The target is bacterial 2-C-methyl-D-erythritol 2,4-cyclodiphosphate synthase, an enzyme of the non-mevalonate pathway to isoprenoids. The site is mainly the face of a beta sheet and its adjoining loops, and the binder is a helical minibinder of 69 residues. All structures here are computed models of the complex, and all outcomes are predicted from them rather than measured.

Target sequence: MVKTGIGYDVHPLAEGVTLIIGGVKIDSPRGSVGHSDGDVLFHAVVDALLGAANLGDIGQHFPSSDERWQGKESIHFLEHAAELIRKEGFEIDHIDSTVILEEPKLADIIPEMTYKISYTLQIEESAVSIKATTTDKMGFIGRGEGVGAVAVATISK

Starting binder: GATTAEMLAMLADVVMHKSDDEIEALIDAIEEYDEPEGNDNVITMLKVLYDFTEDPELRRRAVEQMALR

At the start, binder helix 1 lies across target T4, I6, V152, T98 and T133, and the loop after it reaches target T133 to T135. Helix 3 meets the target strand from T4 to Y8, along with I100, F140 and V150. Each round makes one mutation in the working design, the best variant up to that point, and is judged against it.

## Round 1: L8A

Binder L8, in helix 1, rests against target T4, I6 and V152. With alanine in its place, predicted binding is much stronger, and L8A enters the working design. A8 still meets target I6 and V152. Binder L11 loses target I6, but binder T4, V15 and T44 gain contacts with target T4, V150 and Y8, respectively. The smaller side chain probably lets both helices settle better onto the sheet.

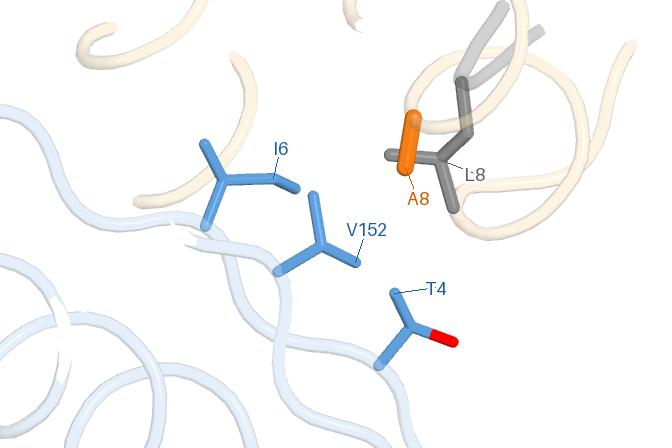
L8A, with the old side chain in gray, the new one in orange, and target T4, I6 and V152 in blue. Dashes in these pictures mark polar contacts in a single prediction; the text counts only contacts that most of the models share.

## Round 2: N41S

In helix 3, binder N41 hydrogen-bonds to the backbone of target T4 and I6 and lies against I6. Serine is predicted to be very damaging, so N41 stays. S41 only grazes the strand, and the contact between binder T4 and target T4 disappears. Serine is probably too short to replace an amide that can both donate and accept backbone hydrogen bonds.

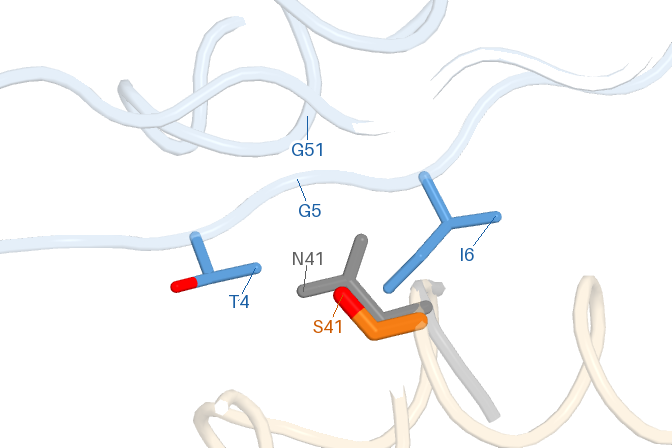
N41S beside target T4, G5, I6 and G51.

## Round 3: K18H

Binder K18, in the loop after helix 1, hydrogen-bonds to target T133 and the backbone of T134, and touches T135. Histidine leaves predicted affinity about the same and is not adopted. H18 keeps the T134 bond and the T135 contact while trading the T133 bond for one to target D136. Binder V15 and F52 also gain packing, and the gains and losses seem to cancel.

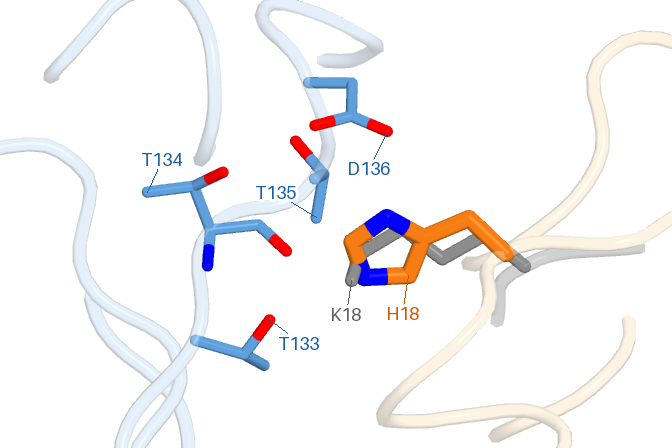
K18H with target T133, T134, T135 and D136.

## Round 4: A5Q

Binder A5, in helix 1, only brushes target T4. Glutamine is predicted to be tolerated without benefit, and the working design keeps alanine. Q5 makes the same marginal contact, suggesting that its extra length goes toward solvent.

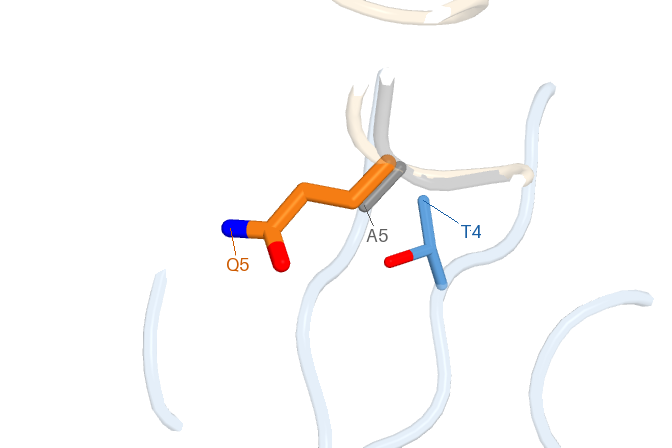
A5Q near target T4.

## Round 5: V15A

Binder V15, in helix 1, sits against target T98 and V150. The predicted effect of alanine is strongly negative, and valine remains. A15 touches the same two residues, and binder L11 gains target V150, but binder K18 loses its bond to target T133 and binder T44 loses target Y8. Valine's branched side chain may fill the space in a way that holds those other contacts in position.

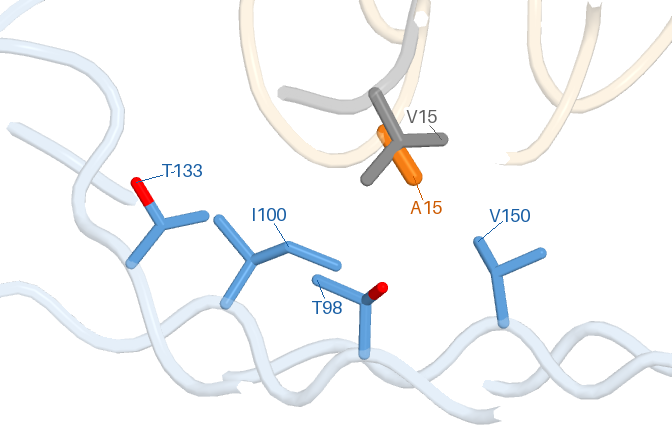
V15A among target T98, I100, T133 and V150.

## Round 6: T44N

Binder T44, in helix 3, lies over target I6, G7 and Y8. Asparagine is expected to reduce affinity sharply and is set aside. The variant cannot be placed reliably on the target, so its contacts are unknown. A longer, more polar side chain may fit poorly so close to the strand.

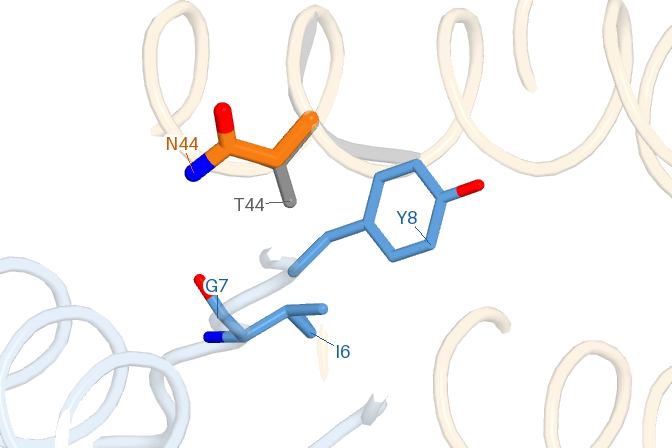
T44N laid onto the earlier design's pose, with target I6, G7 and Y8.

## Round 7: D51E

Binder D51, in helix 3, hydrogen-bonds to target Y8 and packs against it. Predicted affinity is far lower with glutamate, so aspartate is retained. E51 loses the bond and only skims target Y8, M138 and F140, while binder V15 loses target V150. Since the charge is unchanged, the likely cause is the extra methylene, which would carry the carboxylate out of position for the tyrosine hydroxyl.

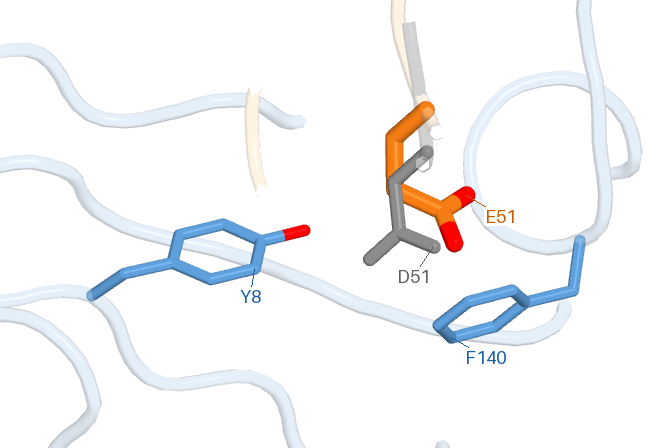
D51E next to target Y8 and F140.

## Round 8: A8Y

Binder A8 contacts target I6 and V152. Tyrosine makes predicted binding much weaker, and A8 stays. Modeling yields no dependable arrangement for this complex. Still, both leucine and tyrosine fare far worse than alanine, which suggests there is little room between helix and sheet here.

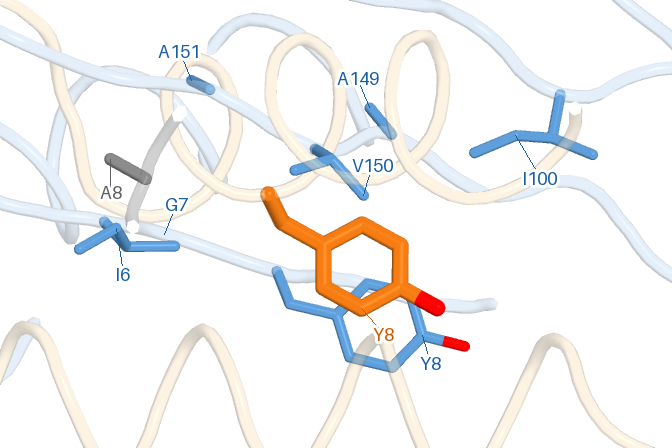
A8Y laid onto the earlier design's pose, with target I6 to Y8, I100 and A149 to A151.

## Round 9: D51Y

Tyrosine now replaces binder D51, the hydrogen-bond partner of target Y8. The mutation is predicted to be highly damaging and is dropped. Y51 packs against target T135, F140 and I141 and bonds to the backbone of M138 and I141, but no longer engages Y8. Binder V15 also shifts from target V150 to I100. Both replacements for D51 give up the Y8 bond and that V150 contact, and the new loop contacts apparently cannot compensate.

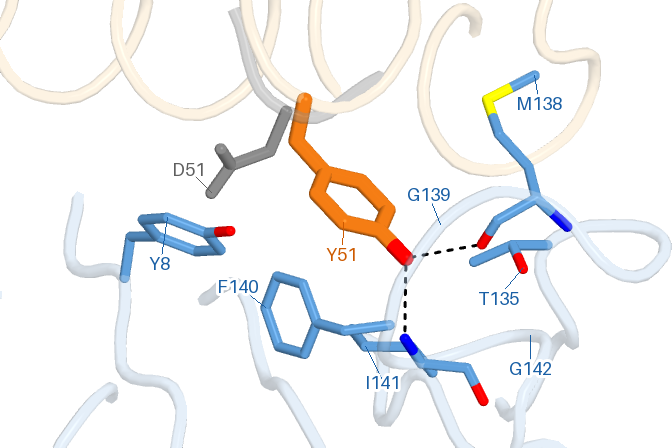
D51Y with target Y8, T135 and M138 to G142.

## Round 10: E54D

Binder E54, in the loop after helix 3, has only a glancing contact with target M138. The predicted effect of aspartate is neutral, leaving the working design as it is. D54 is just as peripheral, which probably explains why the length of the acid matters so much less than at position 51.

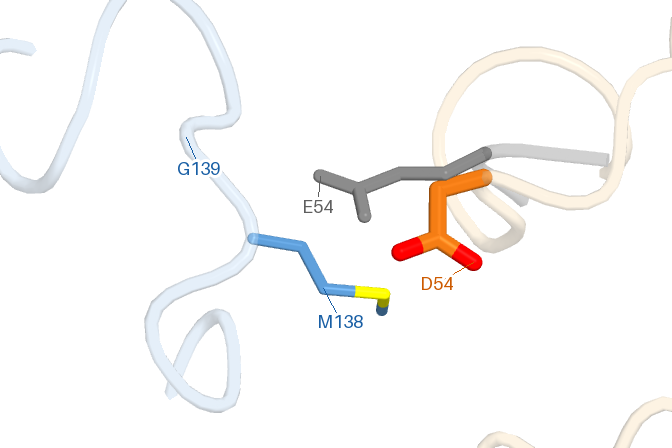
E54D near target M138 and G139.

## Round 11: E37I

Binder E37, early in helix 3, forms a salt bridge with target K3. With isoleucine, predicted affinity is much lower, and glutamate is kept. I37 makes no lasting contact with the target. Losing the charge pair is the likely cost, perhaps compounded by leaving a hydrophobic group exposed.

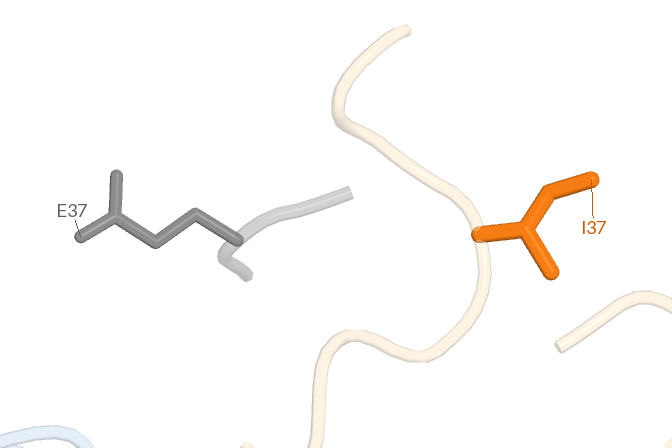
E37I, with the old binder laid onto the new pose and no target residue close enough to draw.

## Round 12: A12M

Binder A12, in helix 1, scarcely reaches target D96. Methionine is predicted to be advantageous, and A12M joins L8A in the working design. M12 lies across target D96, S97, V150 and V152, and binder V15 adds a contact with target I100. The flexible, nonpolar chain appears to fill space that alanine leaves empty.

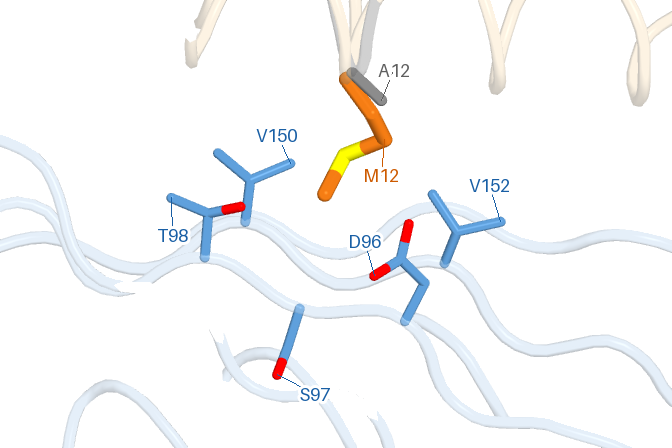
A12M with target D96, S97, T98, V150 and V152.

## Round 13: M12E

Glutamate takes the place of binder M12, which covers target D96, S97, V150 and V152. The predicted effect is negative, so methionine stays. E12 still touches target D96 and V152 but loses S97 and V150, and its carboxylate sits close to that of D96. Charge repulsion and poorer nonpolar packing probably both contribute.

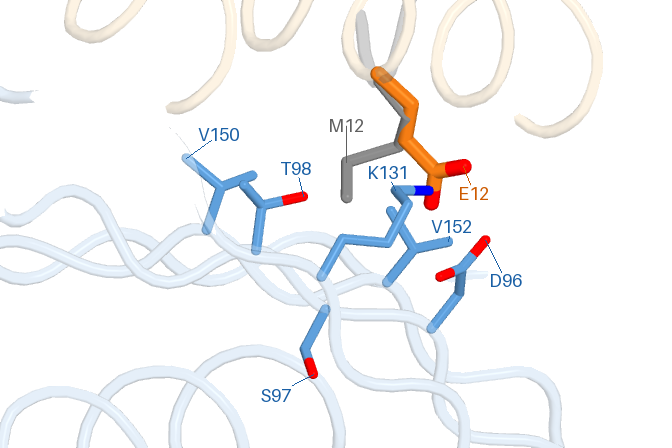
M12E with target D96 to T98, K131, V150 and V152.

## Round 14: G38E

Binder G38, in helix 3, has no consistent contact with the target. Glutamate is expected to enhance affinity, and G38E is carried forward with L8A/A12M. E38 merely grazes target T4, so the contacts do not explain the gain. One possibility is that replacing a flexible glycine steadies the helix that carries binder E37 and N41.

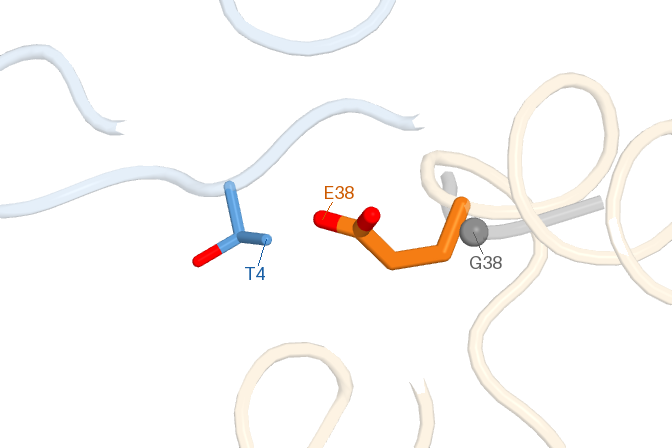
G38E near target T4.

## Round 15: E54W

In the current working design, binder E54 makes no sustained target contact. Tryptophan leaves predicted binding essentially unchanged and is not taken up. W54 does pack against target M138, but a contact at this edge of the site seems to add little.

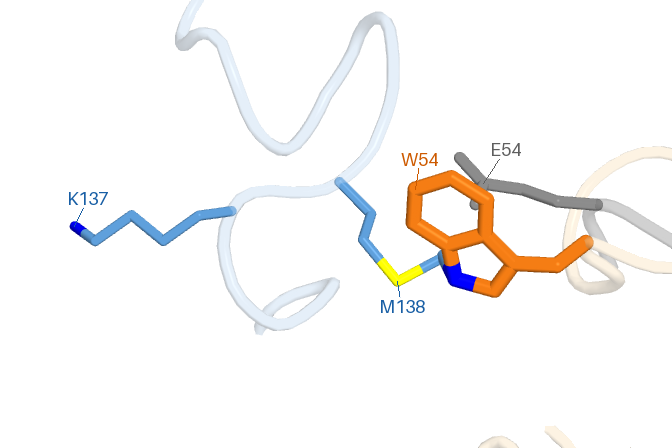
E54W beside target K137 and M138.

## Round 16: M12Y

Binder M12, resting on target D96, S97, V150 and V152, is changed to tyrosine. Predicted binding is far weaker, and methionine is retained. Y12 leaves all of those partners for target K131, which loses its contact with binder M16. The rigid ring probably cannot follow methionine into the space over the sheet and turns aside.

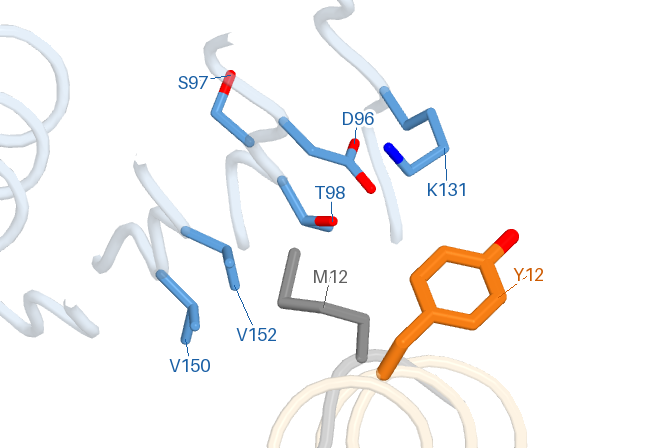
M12Y with target D96 to T98, K131, V150 and V152.

## Round 17: K18H

With A12M/G38E now present, binder K18 still bonds to target T133 and the T134 backbone and touches T135. Histidine is again predicted to be tolerated with no gain, so lysine remains. This time H18 keeps only the packing against target T135, suggesting that the hydrogen bonds at this position contribute little.

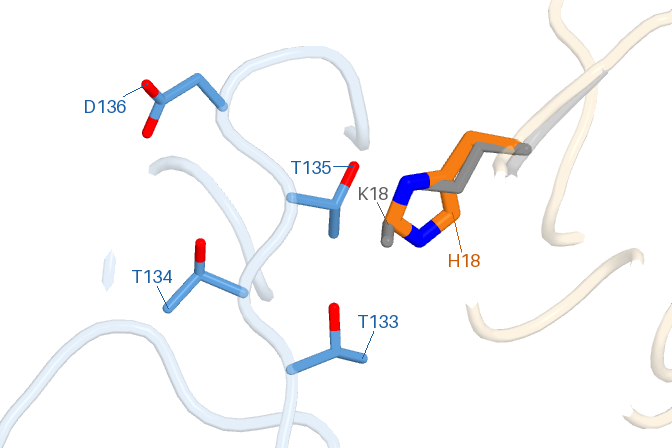
K18H in the later working design, with target T133 to D136.

The best design overall is L8A/A12M/G38E. Its predicted affinity is much higher than that of the start, and its interface is modeled with confidence.

Final binder: GATTAEMAAMLMDVVMHKSDDEIEALIDAIEEYDEPEENDNVITMLKVLYDFTEDPELRRRAVEQMALR

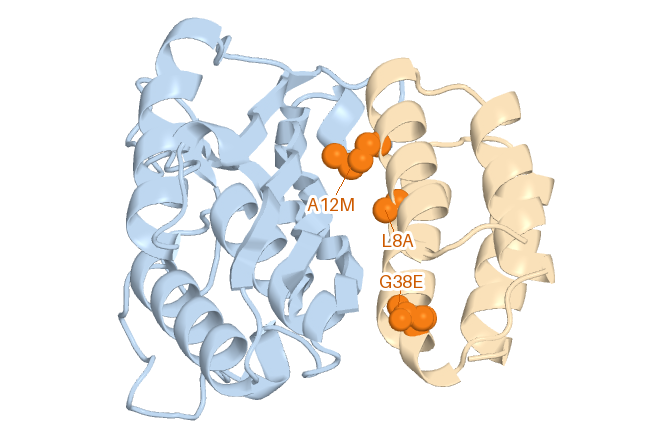
The whole final complex, with the target in pale blue, the binder in pale orange and the L8A/A12M/G38E side chains as orange spheres.

On this target, the predictions favor side chains closely sized to the sheet beneath them. In binder helix 1, that means a small alanine at 8 over target I6 and V152, a flexible, nonpolar methionine at 12 reaching target V150 and V152, and valine at 15 over target T98, I100 and V150.

In helix 3 they favor specific polar residues: E37 to pair with target K3, N41 to bond to the backbone of target T4 and I6, T44 to fit over target I6 to Y8, and D51 to bond to target Y8. Glutamate is preferred to glycine at 38, possibly for helix stability. Binder M16, M45, K47, V48 and F52 also pack at the interface, though no round tests them. Binder positions 5, 18 and 54 accept the substitutions tried without benefit.

The predictions argue against bulk at binder position 8, an acid or a tyrosine at 12, shorter side chains at 15 and 41, asparagine at 44, and giving up the salt bridge at 37. They also disfavor replacing D51, even with another acid or with a residue that touches more of the target.